# Minibinder designs against a DUF4326 domain-containing protein from Pseudomonadota

Target sequence: MFRGHHKGALVPERVQLSRAKGWRMPENTVKVDRTTKWVNPFVPGKPVPVGPMKGQMVTDKRHAYMLYRSFAPLNPGLMAAARAELAGKNLACWCSKDDPYEDACHAAVLLELANAE

Starting binder: GRVVRRSARRLPKGRRRVIILILELNPDGKTITVTNTLIITMKKGKSREYSATWTYPKEEALEILRRYERVYGLPPNEEETAKLAAIIASNQ

The predicted pose of the binder on its target:
């Protein structure tokens, strides 16, 4: 009998934000949507804002995610902040958890940065 | 010369992720090019590939390699680390 499998806080995960009446942020959860400093600077439908690929169009959500995943480890300040502020915490964003590319959310990148090692 | 690191992982729902990381000294002898190629293959074999390229001072190369290894879950590789150190030192 494994009572421990009900302890979601042991394994940090992505949480989908909701505007539904009565919905509340789970404990041990940090919001990382576009209203926070954790926003993904790569936005579908807009040009890449930095680097040698600057000006190329970000084509979709997956492209934005992969740009962020490649960029984030090059930003030591972001990595340090993620480890200091997000390690061991669930991360909440608006991206759907029913998306077949569930890992195509910048919150998934932040989970990896914060909890690497 | 260049350094290549490769990470392959299984993802939920039968997907696979392959990351190919390349660090290479540019002809200017002062900067490196960091290239990430991410390939996601769906359960049914359809795949998408994205590549991103960044330029950084060569003095940051070893630290950059280490940060990618940590995030991608790759153990340090002494041979590749020494190779990168030699590449960036040879053009000082």
């Amino acid at each position: 009998m494994f009572r421990g499998h009900h302890k979601g806080a042991l394994v940090p995960e992505r949480v989908q934000l909701s505007r539904a009446k009565g919905w509340r942020m789970p404990e041990n959860t940090v919001k990382v949507d576009r209203t926070t400093k954790w926003v993904n600077p790569f936005v579908p439908g807009k040009p890449v804002p930095v680097g040698p690929m600057k000006g190329q169009m970000v084509t979709d959500k997956r492209h934005a995610y992969m740009l962020y995943r490649s960029f984030a480890p090059l930003n030591p300040g972001l990595m340090a902040a993620a480890r200091a502020e997000l390690a061991g915490k669930n991360l909440a964003c608006w991206c759907s958890k029913d998306d077949p590319y569930e890992d195509a959310c910048h919150a998934a990148v932040l989970l990896e940065l914060a909890n690497a090692e | 010369g260049r350094v290549v690191r490769r990470s392959a992982r299984r993802l939920p729902k039968g997907r696979r992720r392959v990351i190919i990381l390349i660090l290479e000294l540019n002809p200017d002898g002062k900067t490196i090019t960091v290239t990430n190629t991410l390939i996601i293959t769906m359960k049914k074999g359809k795949s998408r590939e994205y590549s991103a390229t960044w330029t950084y001072p060569k003095e940051e190369a070893l630290e950059i390699l280490r940060r990618y290894e940590r995030v991608y879950g790759l153990p340090p590789n002494e041979e590749e680390t020494a190779k990168l150190a030699a590449i960036i030192a040879s053009n000082q």

All structures and outcomes described here were predicted by computation, and none was measured experimentally.

## 1. Y50F, R66K and Y68K

The Y50F, R66K, Y68K mutant was expected to bind far more weakly than the reference, meaning the best design so far, here the starting binder. Binder Y50 had hydrogen-bonded to target D60, which phenylalanine cannot do. Binder Y68 had bonded to the backbone of target S70 and rested against P73 and L74, while binder R66 had no lasting contact. Either tyrosine may have mattered, but the mutant could not be placed reliably on the target.

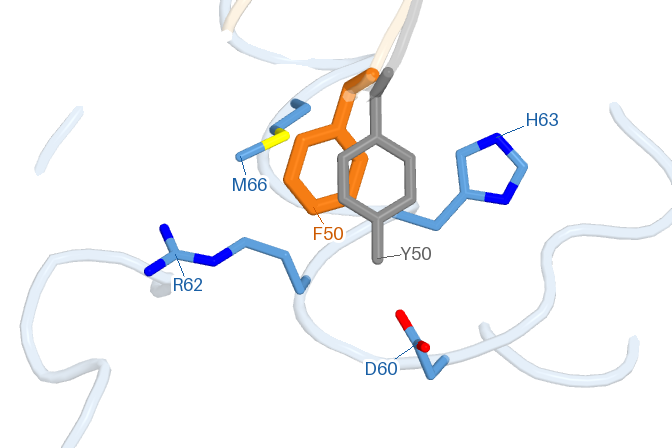
Y50F overlaid on the earlier pose near target D60, R62, H63 and M66, with the old side chain gray, the new one orange and target residues blue. These views use one predicted model apiece and draw its polar contacts as dashes; some don't hold up in repeat predictions, and the text doesn't count them.

## 2. R67Y

R67Y was evaluated alone, and predicted binding fell far below the reference. The arginine, on the binder's helix, had hydrogen-bonded to the backbone of target P73 and lain against P73, P76 and M79. No dependable pose emerged with tyrosine, whose rigid ring probably could not follow the path of the long, flexible arginine.

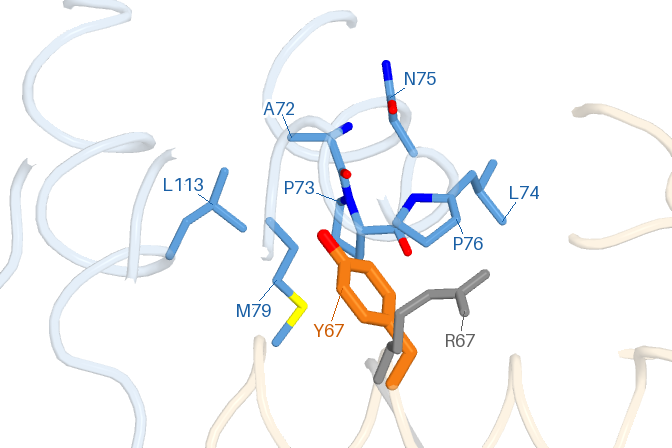
R67Y overlaid on the earlier pose near target P73, P76 and M79.

## 3. R17K, I40L and A52K

Together, R17K, I40L and A52K were predicted to be very unfavorable for binding. Binder R17 had sat near the like-charged target R69, and binder I40 against target R62. Binder A52 had only grazed target M53, L67 and S70. A long, charged lysine may have fitted poorly in that largely nonpolar spot, although the uncertain pose left the cause open.

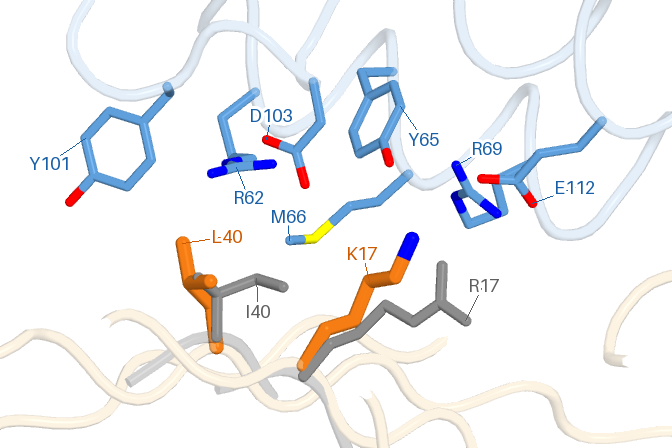
R17K and I40L overlaid on the earlier pose near target R62 and R69.

## 4. R15K and Y72S

The R15K, Y72S mutant was expected to bind much more weakly than the reference, and its placement was unresolved. Binder R15 had hydrogen-bonded to the backbone of target P100, and binder Y72 had leaned on target R69. Lysine kept the charge with less hydrogen-bonding capacity, while serine gave up the ring altogether. Either loss could have contributed.

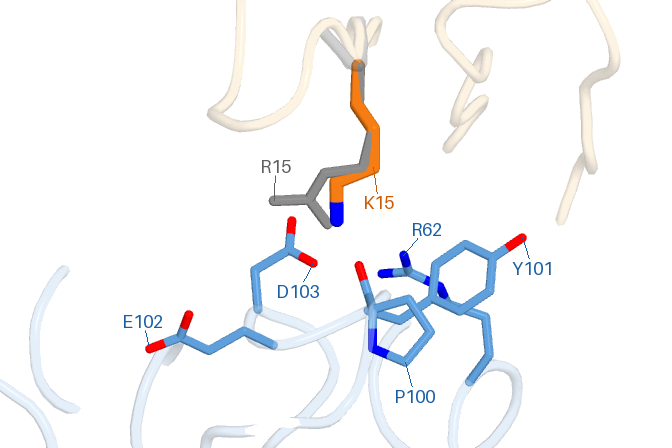
R15K overlaid on the earlier pose near target R62, P100 and Y101.

## 5. R48N, Y50K and T55F

Evaluation of R48N, Y50K and T55F gave far weaker predicted binding, with no trustworthy pose. Target D60 had formed a salt bridge with binder R48 and a hydrogen bond with binder Y50, and both partners were replaced. Lysine at 50 also risked repulsion from target R62, where the tyrosine ring had rested. Binder T55 had merely brushed target P52.

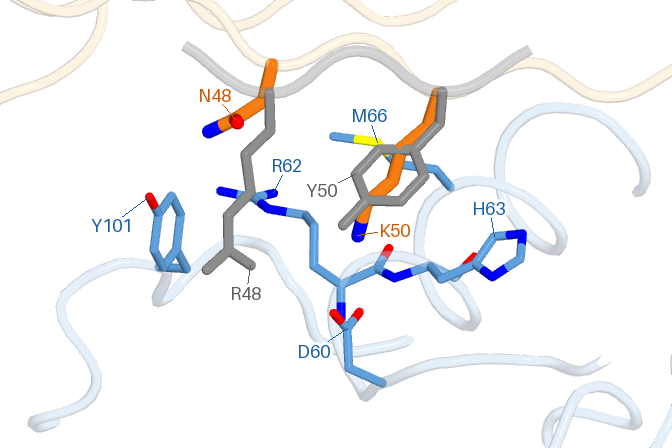
Y50K and R48N overlaid on the earlier pose near target D60, R62 and H63.

## 6. R17D and Y68Q

R17D with Y68Q was computed to be strongly unfavorable, and the binder had no well-defined position. Aspartate at binder 17 should in principle have relieved the repulsion from target R69. Any such benefit may have been outweighed by losing the binder's Y68 ring from target P73 and L74, but neither swap was tested alone.

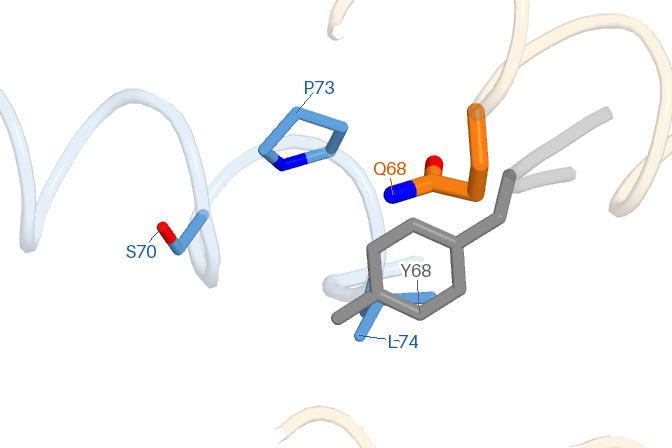
Y68Q beside target S70, P73 and L74.

## 7. R17Q, A52S and R70A

The R17Q, A52S, R70A mutant was expected to fall far short of the reference. It removed positive charges near target R69 and R83, yet gave no credible pose. Binder R70 had also lain against target E117, beyond an alanine's likely reach, and A52S put a hydroxyl near the nonpolar target M53 and L67. Removing like charges was therefore not enough in this combination.

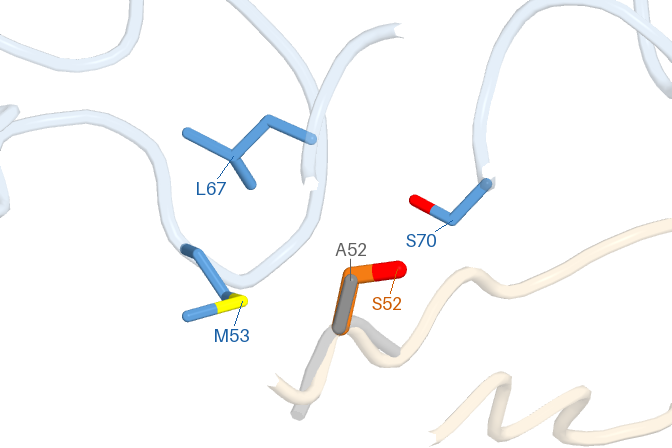
A52S overlaid on the earlier pose near target M53, L67 and S70.

## 8. T53I and W54L

When T53I and W54L were evaluated, predicted binding was stronger, and this mutant became the reference. Binder W54 had spread across target F42, V50, G51, F71 and L74 and hydrogen-bonded to S70. The smaller L54 sat against target M53 and S70, while binder I53 only skimmed M53.

The pose shifted, bringing binder M42 onto target P100 and binder Y50 onto target Y65. Binder R48 and Y50 lost their bonds to target D60, and R48 came near the like-charged target R62. Less bulk at 54 may have let the binder's sheet settle better, although the two swaps were not separated.

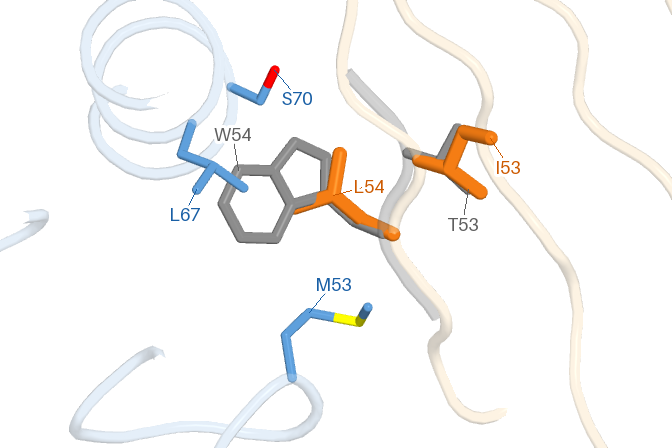
W54L and T53I near target M53, L67 and S70, with the old binder overlaid on the new pose.

## 9. M42I, S51Q and Y56M

M42I, S51Q and Y56M were together predicted to be favorable, and all were carried into the new reference. Binder I42 kept the methionine's contact with target P100 and added Y101, a plausible fit for a branched nonpolar side chain. Binder Q51, like the serine, hardly met target H63 and M66. Binder M56 only grazed target L74, whereas the tyrosine had covered P52 and L74. With contacts both gained and lost, the source of the improvement was unclear.

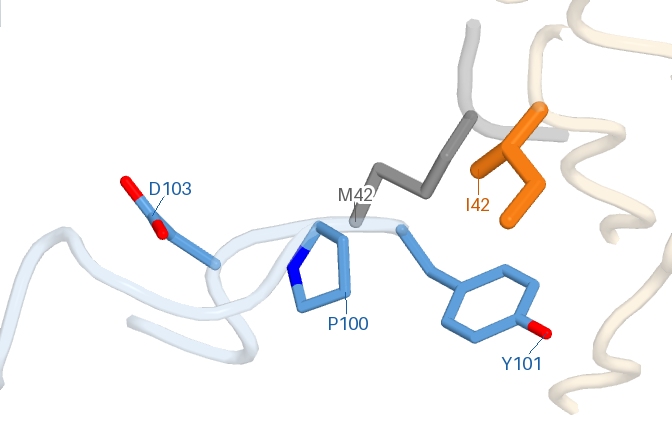
M42I beside target P100 and Y101.

## 10. R9D, I53P and Y68I

The R9D, I53P, Y68I mutant was expected to bind far less tightly than the reference. Binder I68 reached target P73 but lacked the tyrosine's hydrogen bond and packing at target S70. Binder P53 moved against target M53, though proline tends to disrupt a strand like this one. Binder position 9 had no consistent contact with either charge. Strand distortion and the missing tyrosine were both plausible causes.

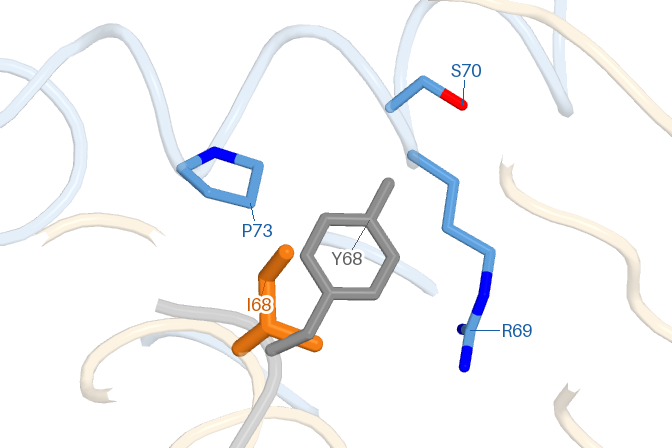
Y68I beside target R69, S70 and P73.

## 11. A52F

Evaluated by itself, A52F gave much weaker predicted binding and no reliable pose. In the reference, the binder's alanine had nestled against target M66 and L67. Phenylalanine suited that nonpolar chemistry but was probably too large for the space between the binder's strand and the target's helix.

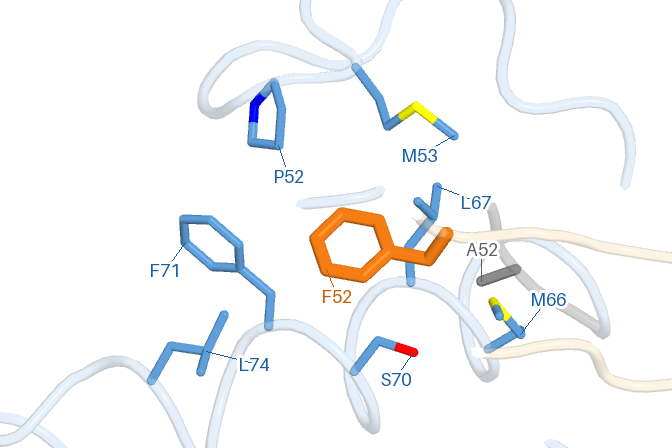
A52F among target M53, M66, L67 and S70.

## 12. R15M, T37V and L54V

R15M, T37V and L54V were predicted to be highly unfavorable as a set. Binder R15 had formed a salt bridge with target E102 and a hydrogen bond to the Y101 backbone, whereas methionine offered only packing on P100 and Y101. Binder V54 traded target P52 and M53 for F71 and L74, and position 37 stayed marginal. As the pose moved, binder N36 lost its bond to target S70, while binder Y50 regained target D60. Removing the arginine from an acidic loop may have been part of the cost.

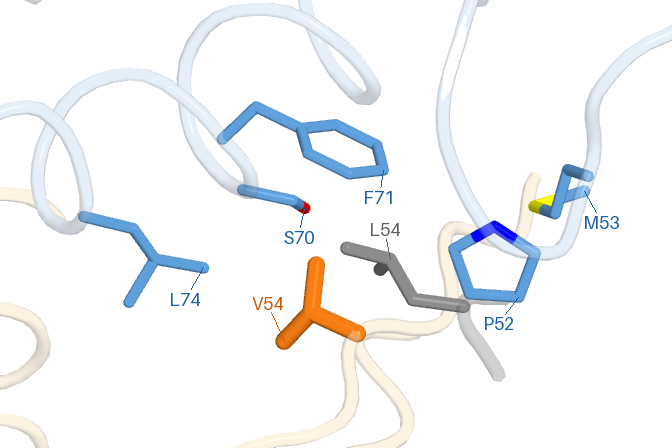
L54V among target P52, M53, S70, F71 and L74.

## 13. K46R, Y50F and Y72E

The K46R, Y50F, Y72E mutant was expected to bind far more weakly, and it could not be positioned with confidence. Binder Y50 had hydrogen-bonded to the backbone of target E102, presumably through the hydroxyl that phenylalanine lacks. Binder Y72 had bonded to the backbone of target R69 and covered R69, P73 and E112, so glutamate removed a ring and risked repelling E112. Binder K46 had scarcely reached target Y101.

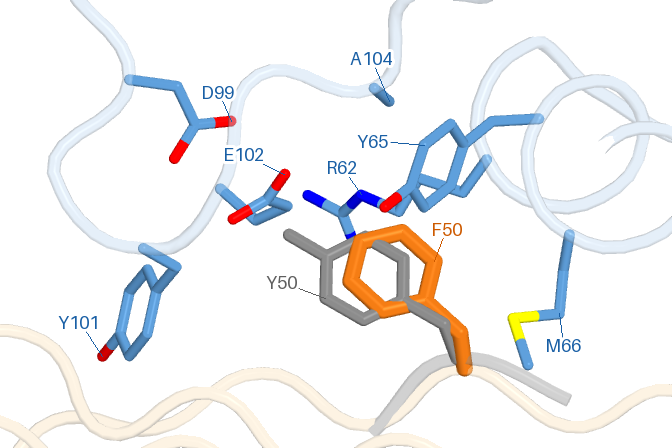
Y50F overlaid on the earlier pose near target R62, Y65, M66 and E102.

## 14. I40L, K46N and I64F

Evaluation of I40L, K46N and I64F predicted binding about as strong as the reference, which was retained. Binder F64 added target P73 to the isoleucine's contact with L74, and binder N46 made a backbone hydrogen bond with target Y101. However, binder L40 lost target E102, and binder Y68 lost its bond to target S70. The gains and losses may have offset each other.

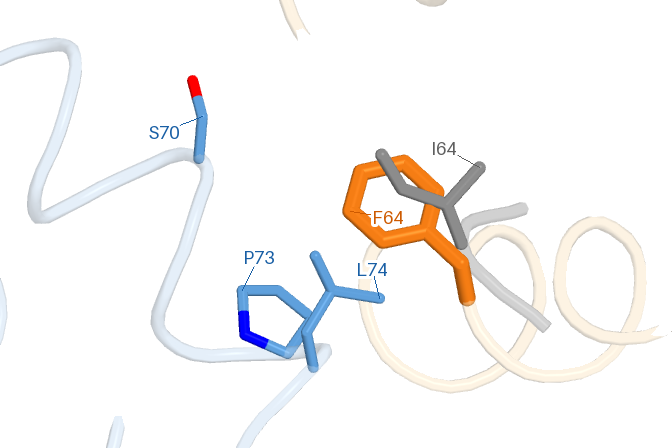
I64F beside target S70, P73 and L74.

## 15. I42V

I42V was predicted to be roughly neutral and was not adopted. The shorter valine stayed against target Y101 but lost P100, while binder Y68 picked up target P73. The extra carbon of isoleucine apparently contributed little here.

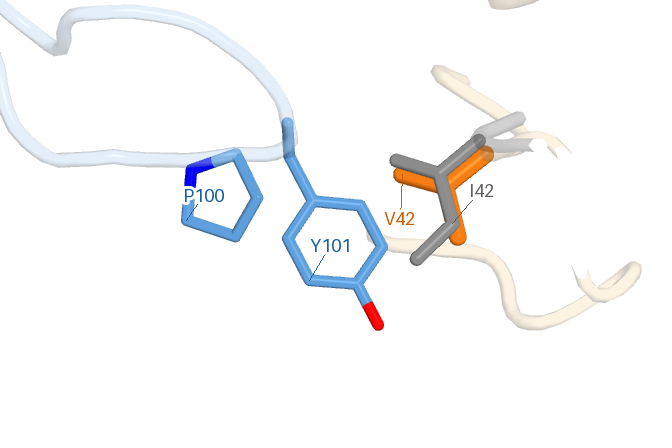
I42V beside target P100 and Y101.

## 16. N36L, Y50M and R67E

The N36L, Y50M, R67E mutant was expected to bind much less tightly than the reference, with its pose left uncertain. Leucine could not supply binder N36's hydrogen bond to target S70. Methionine lacked the ring that binder Y50 had laid against target R62, Y65 and M66, and glutamate reversed the charge of binder R67 beside target P73. Each swap altered an existing contact, so none could be singled out.

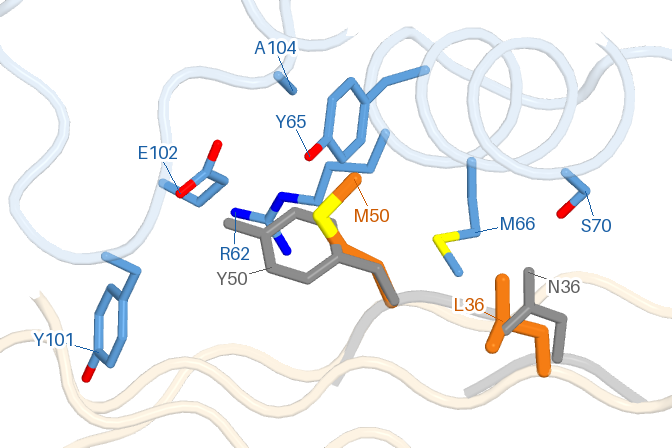
Y50M and N36L overlaid on the earlier pose near target R62, Y65, M66 and S70.

## 17. R15V and N36G

R15V and N36G were evaluated together and gave far weaker predicted binding, without a convincing pose. Valine could not reproduce binder R15's bonds to target Y101 and E102. Glycine removed the side chain that had met target M66 and S70, and may also have loosened the binder's strand.

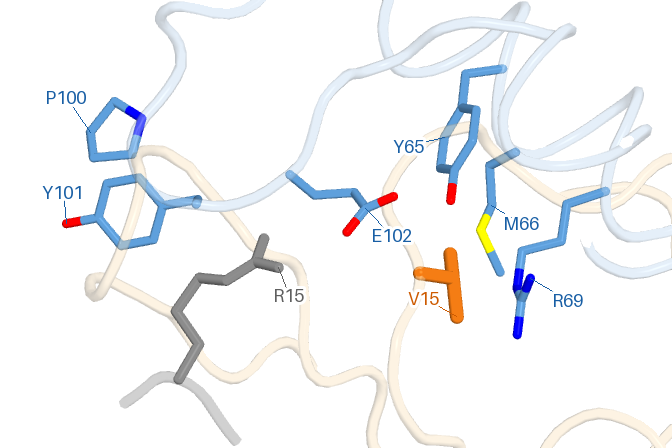
R15V overlaid on the earlier pose near target P100, Y101 and E102.

## 18. R10K

R10K was predicted to be favorable, and the mutant became the reference. Neither side chain made lasting contact with the target, so local chemistry did not explain the gain. The pose shifted: binder P12 met target Y101, binder R15 formed a salt bridge with target D99, and binder R17 hydrogen-bonded to target Y65. Meanwhile, R17 lost a salt bridge with target E112, and binder I40 and I42 left Y101. Any effect of the lysine was presumably indirect.

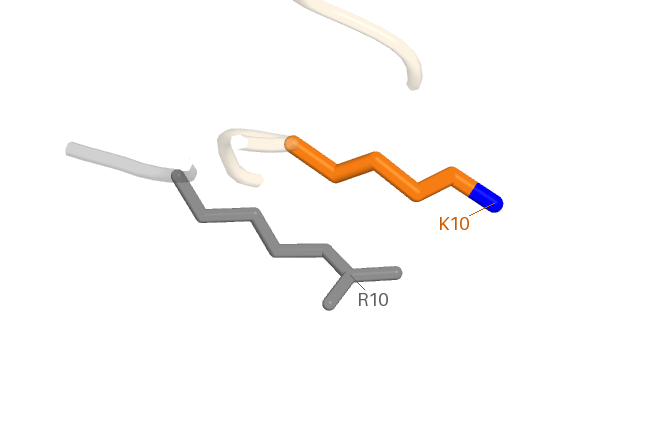
R10K with the old binder overlaid on the new pose and no target residue close enough to draw.

## 19. I42S, L54I and Y72F

The I42S, L54I, Y72F mutant was expected to bind more weakly than the reference. Binder F72 kept the tyrosine's packing on target R69, P73, V109 and E112 but lost its hydrogen bond to the R69 backbone. Binder I54 held target F71 and L74 but lost S70, and S42 gave up a faint contact with target R62. Binder M56 also left target L74. The missing hydroxyl and reduced packing could both have contributed.

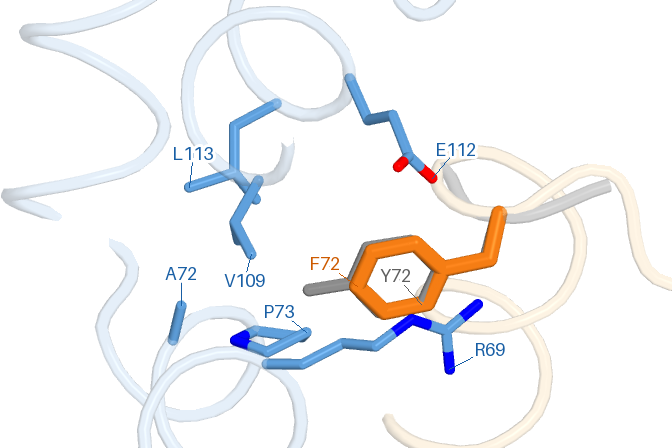
Y72F among target R69, P73, V109 and E112.

## What the predictions favored for this target

The best design was mutant 18, carrying R10K, M42I, S51Q, T53I, W54L and Y56M. It was predicted to bind far more strongly than the starting binder, with a confidently modelled interface.

Final binder: GRVVRRSARKLPKGRRRVIILILELNPDGKTITVTNTLIITIKKGKSREYQAILTMPKEEALEILRRYERVYGLPPNEEETAKLAAIIASNQ

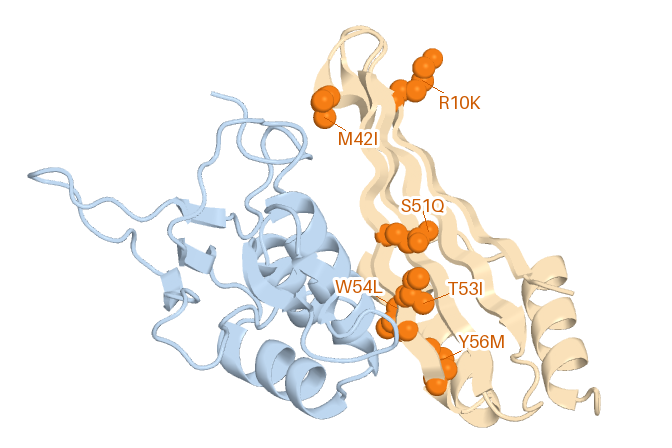
The final complex, with the target pale blue, the binder pale orange and side chains that differ from the start as orange spheres.

Along the target's helical stretch from R62 to L74, the predictions favored nonpolar side chains of modest size. Binder I19 and L38 covered target M66, binder A52 fitted against target L67, and binder L54, M56 and I64 gathered around target L74. Binder N36 added a hydrogen bond to target S70, and binder V71 packed against target L113 and A116.

They also favored tyrosines, which can both pack and hydrogen-bond: binder Y50 at target D60, Y68 at target S70 and Y72 at target R69. Arginine suited binder 15, facing the target's acidic D99 and E102, and binder 67, at target P73. Binder R17, bonded to target Y65, also survived despite the nearby target R69. Every mutant replacing one of these tyrosines or arginines was predicted to bind more weakly, although only R67Y was tested alone.

The clearest swaps to avoid were aromatic rings in place of binder A52 or R67. Proline at binder 53 and the loss of N36 were also suspect, on evidence from combined swaps only. The predictions left more freedom at binder 42, where valine matched isoleucine, and at 40, 46 and 64, which changed together at little computed cost.